# A Helical Minibinder Against the Flagellar Protein FlgN

The starting design is a 67-residue minibinder that lays its first helix along a largely helical surface of FlgN, a flagellar protein from Planctomycetota.

Target sequence, possibly one domain of the protein: MNIWFDELIETFDRLLATYRELLETAKIKYHCLVSGHIAELEMLIYREKNQVEIAQLLEEKRQNIVNHYCQFYDIQEKNITVTSLISKIDNICREKICSCLDNLKHVIKELQEINQTNMTLIHYSLEITEDVMKIFCPSAYQYPVYQHTGKKQDNKFPKIFIDTEM

Starting binder sequence: MKKEDLSRIMLILELRKAELKPKQILARRADDDDGDDPDFKKIKKEIQENRKEIEKVKKKIRKLEKK

Predicted complex (target, then binder):
Amino acid sequence: MNIWFDELIETFDRLLATYRELLETAKIKYHCLVSGHIAELEMLIYREKNQVEIAQLLEEKRQNIVNHYCQFYDIQEKNITVTSLISKIDNICREKICSCLDNLKHVIKELQEINQTNMTLIHYSLEITEDVMKIFCPSAYQYPVYQHTGKKQDNKFPKIFIDTEM
Amino acid sequence: MKKEDLSRIMLILELRKAELKPKQILARRADDDDGDDPDFKKIKKEIQENRKEIEKVKKKIRKLEKK
């Protein structure tokens, strides 16, 4: 009876669905960042937060399933991966898990790429907001902002996101 | 400073936080030791610093609302 394999496959299917949802959210966020759709960006923050929480729980569940298998069969290897475990099981279960892992790798790579693009756009949005603040509110440029890291930050306060559509 | 200006900064900081969270999950997902992954530690530190900036802006908004 392969109860833990069935649970592992189910967990991978849910992870794949969740990461695909994250990818779709990230693509919508990209368009909203470029277009300056503020209200939609606010909604996407909450949607993505929920998706991230689900992904975290599923990754913890996956790791617990692997750990329980290792405890039950007295496997003492450090950092054991699903890939190394499935080399020891029957071919049908291995093929399903390998397919899940391949699909997950593809989605994760796409997610990493769009996440990097979105981070760059957000970084530029912060820089643009600071530059516009210097132009429209010169007195605010003179007010120092101190970081908790002990570094003195020169006259950046406050920071504003500005977009032509806003 | 207007409340709308501070709210705009809050949105940008929340967007940055929202981008850092998936990045942290993906960095931890590999079989690497979390203690030896410099990207994971860097991202965690960035999230903490971003959270502190959010709290500063929240305090300023609360002051404006008390007027």

At the binder's N-terminus, M1 rests on target M133. Binder L11, I12 and L15 follow, meeting a mostly hydrophobic surface that includes target I38, L41, I45, I122 and L126. Midway along, binder E19 forms a salt bridge with target K29 and hydrogen bonds to target N115, but lies near the like charge of target E48. Further on, binder L26 sits against target Y19, I108 and L111, and binder R29 pairs with target E59.

All structures and binding changes here are computed, not measured, and come from a model's assessment of each variant's interface. Each candidate carries one or more substitutions in the binder and is compared with the reference, the best design up to that point.

## I12L

I12L is expected to enhance affinity. The isoleucine contacts target L126 and F161, whereas the leucine contacts target S125 and L126, and binder R16 gains packing against target M119. Leucine branches further from the backbone and suits a helix better, which may let it settle more comfortably here. This candidate becomes the reference.

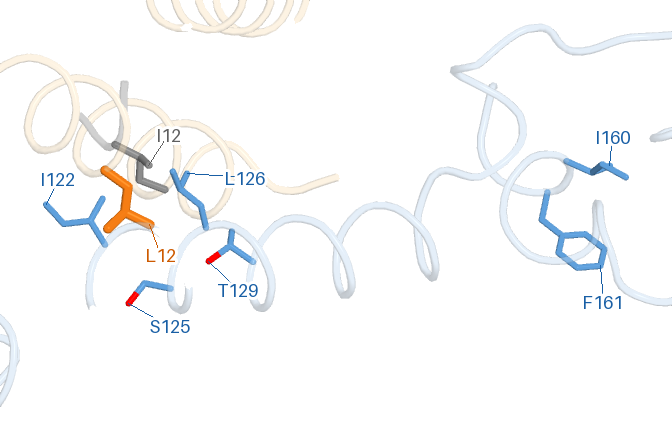
I12L near target S125, L126 and F161, with the old side chain in gray, the new one in orange and target residues in blue. Here and below, any dashes link polar atoms that lie close in one sampled model; only those that persist from model to model count as bonds in the text.

## L20V

L20V ranks far worse. The leucine lies against target M119, but with valine the model cannot place the binder reliably. A shorter, β-branched side chain may both fall short of the methionine and weaken the helix. The reference keeps L20.

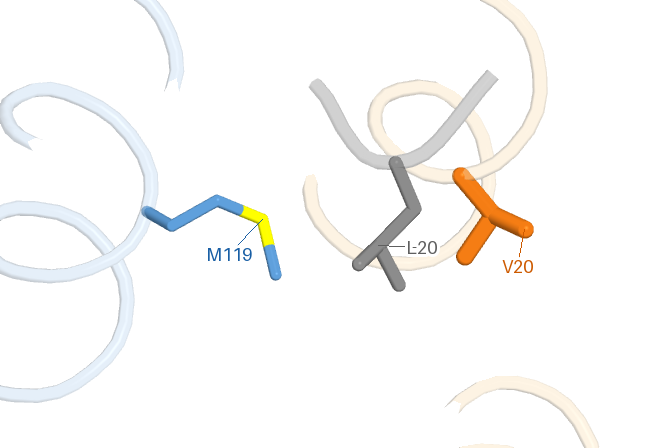
L20V beside target M119.

## M1Y

Predicted binding diminishes sharply with M1Y. The flexible methionine, in the binder's N-terminal loop, touches target M133, while the tyrosine variant has no dependable docked position. A rigid ring may fit poorly there, though so small a contact hardly explains the size of the loss. The substitution is dropped.

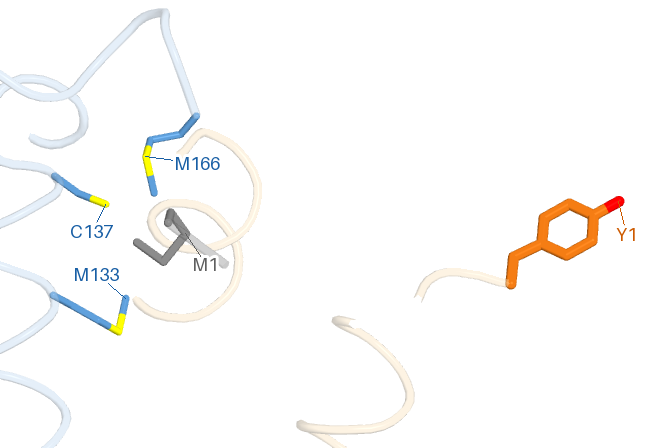
M1Y near target M133, C137 and M166, with the variant laid onto the earlier design's pose.

## K21F, K23Y and D33H

Together, K21F, K23Y and D33H rank worse. The original residues only graze the target. Binder F21 now packs against target K49 and V52, and Y23 hydrogen bonds to target Q116, while H33 loses the aspartate's faint contact with target R62.

The binder also shifts, pulling its R16 and L20 off target M119. The new contacts may come at the expense of existing ones, although no single substitution can be blamed. None is retained.

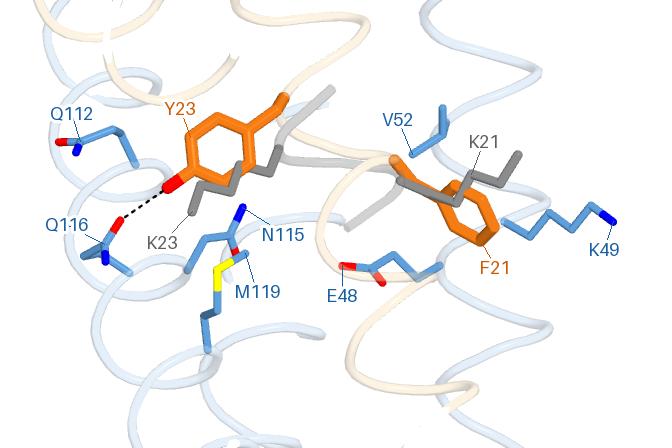
K21F and K23Y near target K49, V52, Q116 and M119.

## R16E

R16E is expected to reduce affinity greatly. The arginine packs against target M119 and L126, a reminder that its long hydrocarbon stem can serve as a nonpolar surface. With glutamate, the predicted complex becomes uncertain. The shorter side chain may cover this patch poorly, and the charge reversal may also matter. R16 stays.

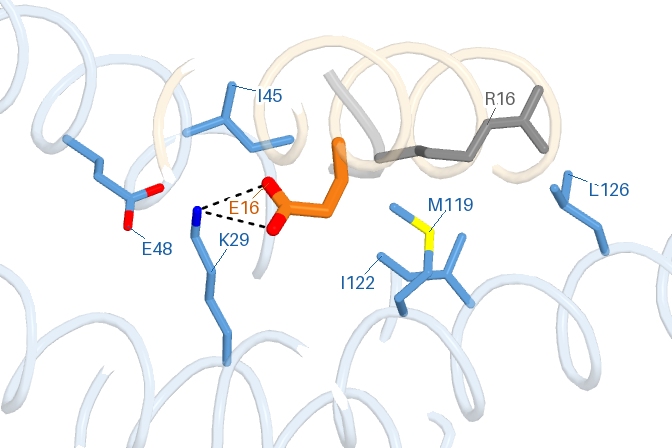
R16E near target M119, I122 and L126.

## M1F, R8H and D33T

The combination of M1F, R8H and D33T is predicted to diminish binding. In the reference, binder M1 meets target M133, while R8 and D33 just brush target T129 and R62, respectively. The candidate yields no trustworthy pose and is set aside. The result echoes the earlier aromatic substitution at position 1, but the other changes could contribute.

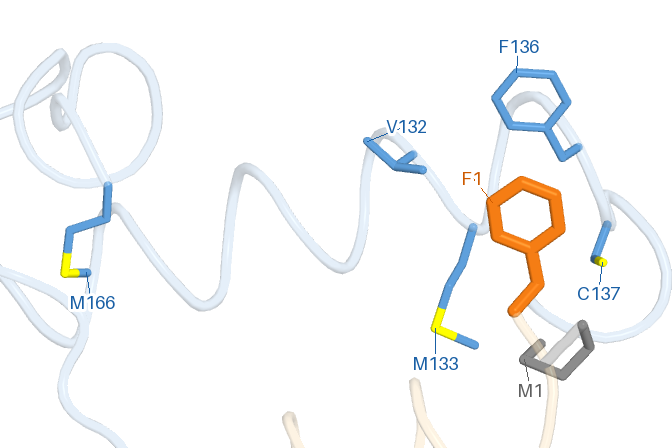
M1F near target M133, F136 and C137.

## L15Y, R16V and D31S

With L15Y, R16V and D31S, the candidate ranks much worse, and its placement is unresolved. Binder L15 normally fits among target L41, I45 and I122, where a larger, hydroxyl-bearing ring could be hard to accommodate. Valine also lacks the reach of R16 toward target M119 and L126, whereas D31 has no stable contact to lose. The first two substitutions are thus the likelier causes, and all three are discarded.

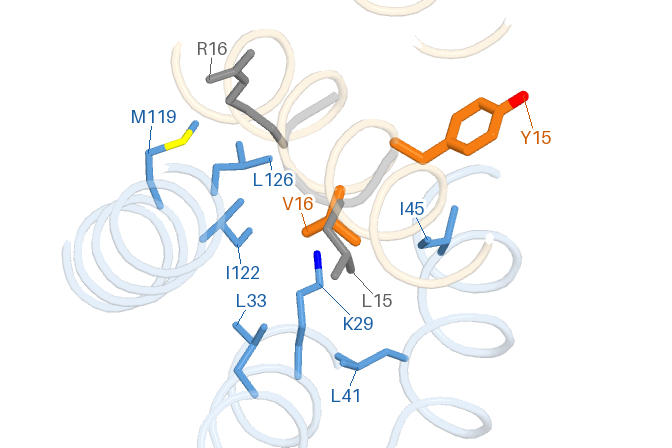
L15Y and R16V near target L41, I45, M119 and I122, with the variant laid onto the earlier design's pose.

## E19L

E19L is expected to reduce affinity. Leucine preserves packing against target N118, M119 and I122 and removes the like-charge approach to target E48, but it gives up the salt bridge with target K29. Leaving that lysine without a polar partner plausibly costs more than the relief is worth. The reference is unchanged.

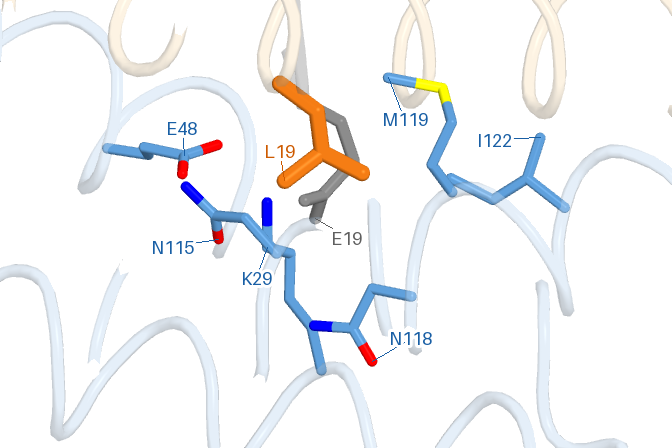
E19L near target K29, E48, N115 and M119.

## E19S, P22V and D33E

A large boost in binding is predicted for E19S, P22V and D33E together. Serine replaces the salt bridge with hydrogen bonds to target K29 and N115, offering polarity without a negative charge beside target E48. The backbone of binder L15 also gains a hydrogen bond to target K29.

Where the proline touched target V52, the valine packs against target E48, L111 and N115, and it restores a backbone NH within the helix. At position 33, the longer glutamate turns a glancing contact with target R62 into a salt bridge. Each change is chemically plausible, but their shares cannot be separated. All three enter the new reference.

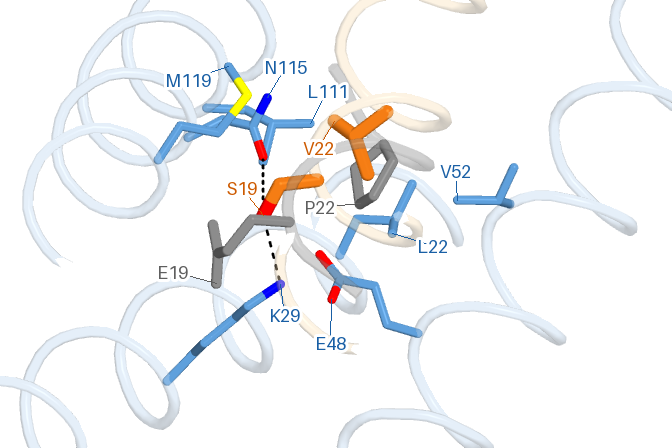
E19S and P22V near target K29, E48, L111 and N115.

## E4L

E4L ranks far worse. Neither residue holds a steady contact with the target, yet the binder moves. Binder E14 leaves target I45, R16 leaves target I122, and the L15 backbone loses its hydrogen bond to target K29. The effect appears indirect, and local contacts do not reveal its origin. E4 is kept.

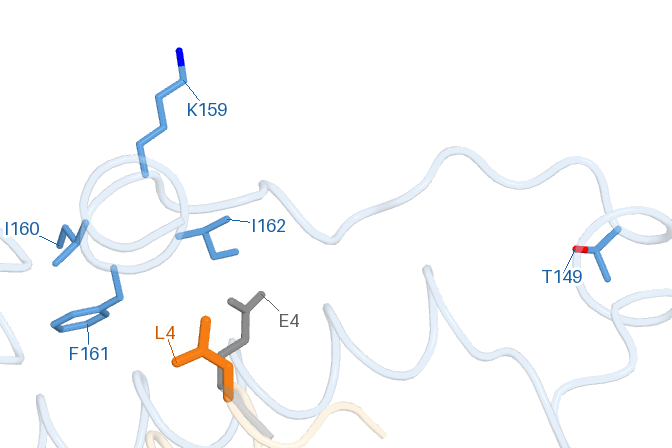
E4L with target T149, K159, I160, F161 and I162.

## D31R

D31R is predicted to boost binding. Neither side chain engages the target consistently, so contacts do not explain the gain. Position 31 begins an acidic stretch of the binder, and arginine might ease repulsion within it, but this is conjecture. The substitution is carried forward in the reference.

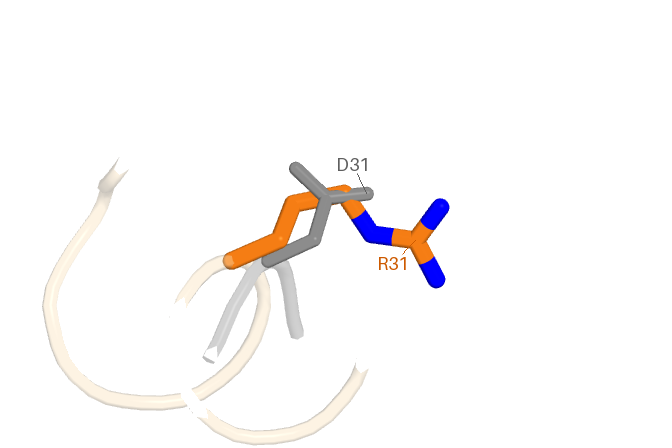
D31R, with no target residue close enough to be drawn.

## I9W

Expected affinity falls steeply with I9W. The isoleucine spans target L126 and T129, whereas the tryptophan retains only L126. The binder repositions, gaining some contacts, including a hydrogen bond from its K23 to target Q116. However, binder M1, L11 and L13 lose their packing against target M133, I45 and L126, respectively. The indole seems too bulky for the original arrangement, and I9 remains.

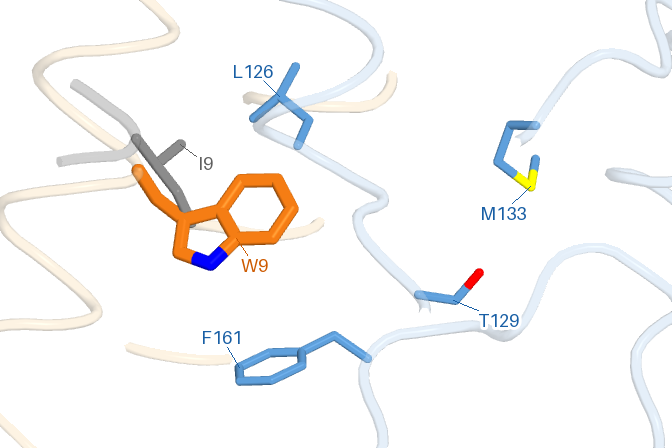
I9W near target L126, T129 and M133.

## S19H, L26Y and E33K

The candidate bearing S19H, L26Y and E33K ranks far worse, with no credible docking. Histidine may crowd the serine's hydrogen-bonding site at target K29 and N115. Tyrosine may overfill the space that binder L26 occupies among target Y19, I108, L111 and Q112. Lysine puts a positive charge where E33 paired with target R62. Any of these could be responsible, and none is adopted.

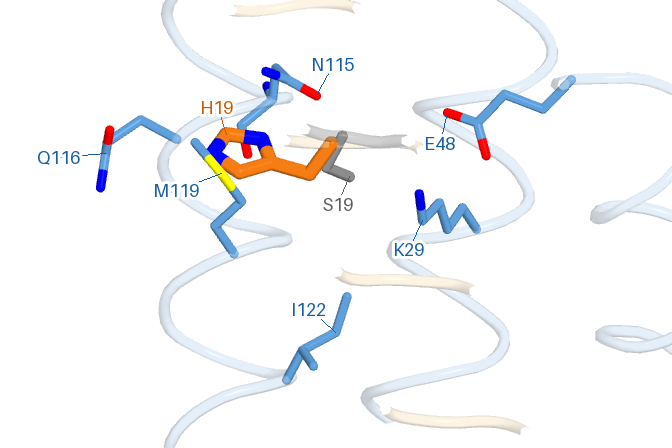
S19H near target K29, E48 and N115, with the variant laid onto the earlier design's pose.

## K2E

K2E leaves predicted binding about the same. The lysine has no lasting target contact, and the glutamate only skims target C137. Binder D5 and L6 take over from M1 in packing against target M133, suggesting that this end can rearrange at little cost. The reference retains K2.

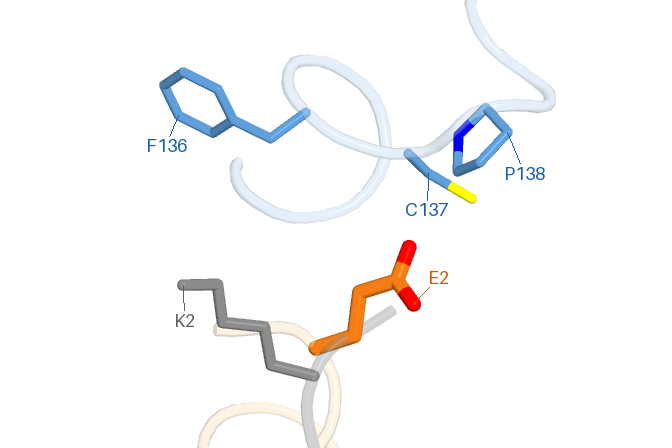
K2E near target F136, C137 and P138.

## R29S, E33K and E46R

R29S, E33K and E46R are jointly expected to reduce affinity. Binder R29 packs against target Y19 and I108 and forms a salt bridge with target E59. Serine hydrogen bonds to that tyrosine and glutamate but no longer reaches the isoleucine. Binder K33 forfeits the salt bridge to target R62 and only grazes target T81, while position 46, in the second helix, stays out of steady contact.

Lost packing and lost charge pairing could both contribute. The reference stands.

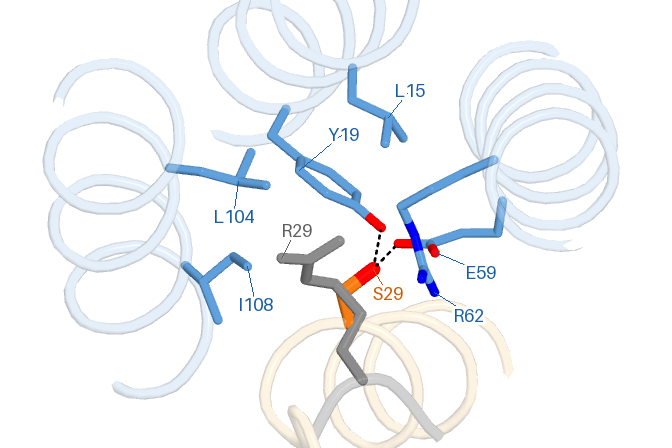
R29S near target Y19, E59, R62 and I108.

## R29F

R29F ranks about level with the reference. Phenylalanine gives up the salt bridge to target E59 but escapes the like charge of target R62, and it packs against target L104, K105 and I108. Binder D32 also comes close to the like charge of target E59. These gains and losses appear to balance, so the salt bridge seems replaceable by nonpolar packing. R29 is retained.

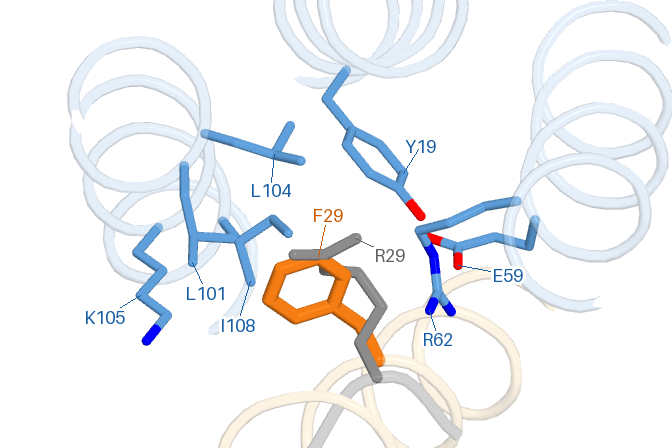
R29F near target E59, R62, L104, K105 and I108.

## D32E

D32E is predicted to diminish binding. Both acids form a salt bridge with target R62, but the longer glutamate also approaches target E59. That repulsion may outweigh the packing gained by binder L15 and V22 elsewhere. The reference keeps the aspartate.

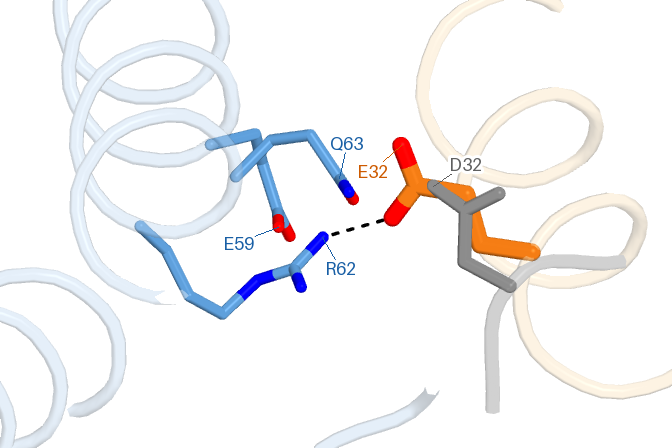
D32E near target E59, R62 and Q63.

## What FlgN asks of a binder

The best design carries I12L, E19S, P22V, D31R and D33E. It ranks far better than the starting design, and its interface is predicted with confidence.

Best binder sequence: MKKEDLSRIMLLLELRKASLKVKQILARRARDEDGDDPDFKKIKKEIQENRKEIEKVKKKIRKLEKK

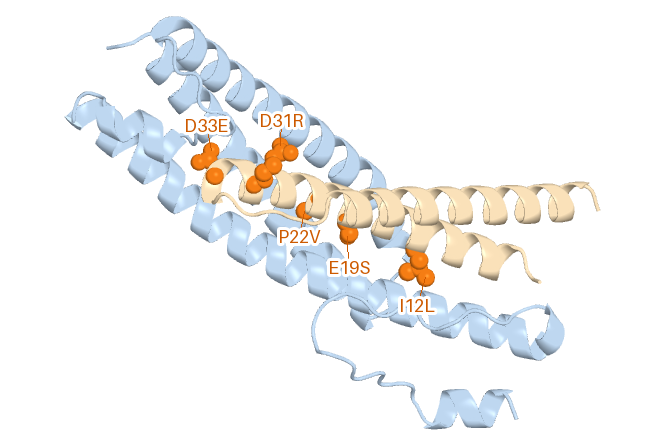
The final complex, with the target in pale blue, the binder in pale orange and the side chains that differ from the start as orange spheres.

The predictions favor one long helix with a mainly aliphatic binding face. Binder I9, L11, L12 and L15 cover the surface around target L41, I45, I122 and L126. Binder L20 meets target M119, while V22 and L26 extend the packing toward target L111 and I108. Position 16 does best with its long arginine.

Polar groups are favored where they find specific partners. The best combination has a small, neutral hydrogen-bonding residue at binder position 19, facing target K29 and N115. It also has acids at 32 and 33 against target R62, with the shorter aspartate at 32 staying clear of target E59. Position 29 accepts either arginine or phenylalanine, both able to reach target I108, and arginine is preferred to aspartate at 31 for reasons that remain unclear.

The predictions disfavor aromatic rings at binder positions 1 and 9, valine at 20, glutamate at 16, and leucine at 4 or 19. Tyrosine at 15 or 26 and lysine at 33 are also suspect, although they appear only alongside other substitutions.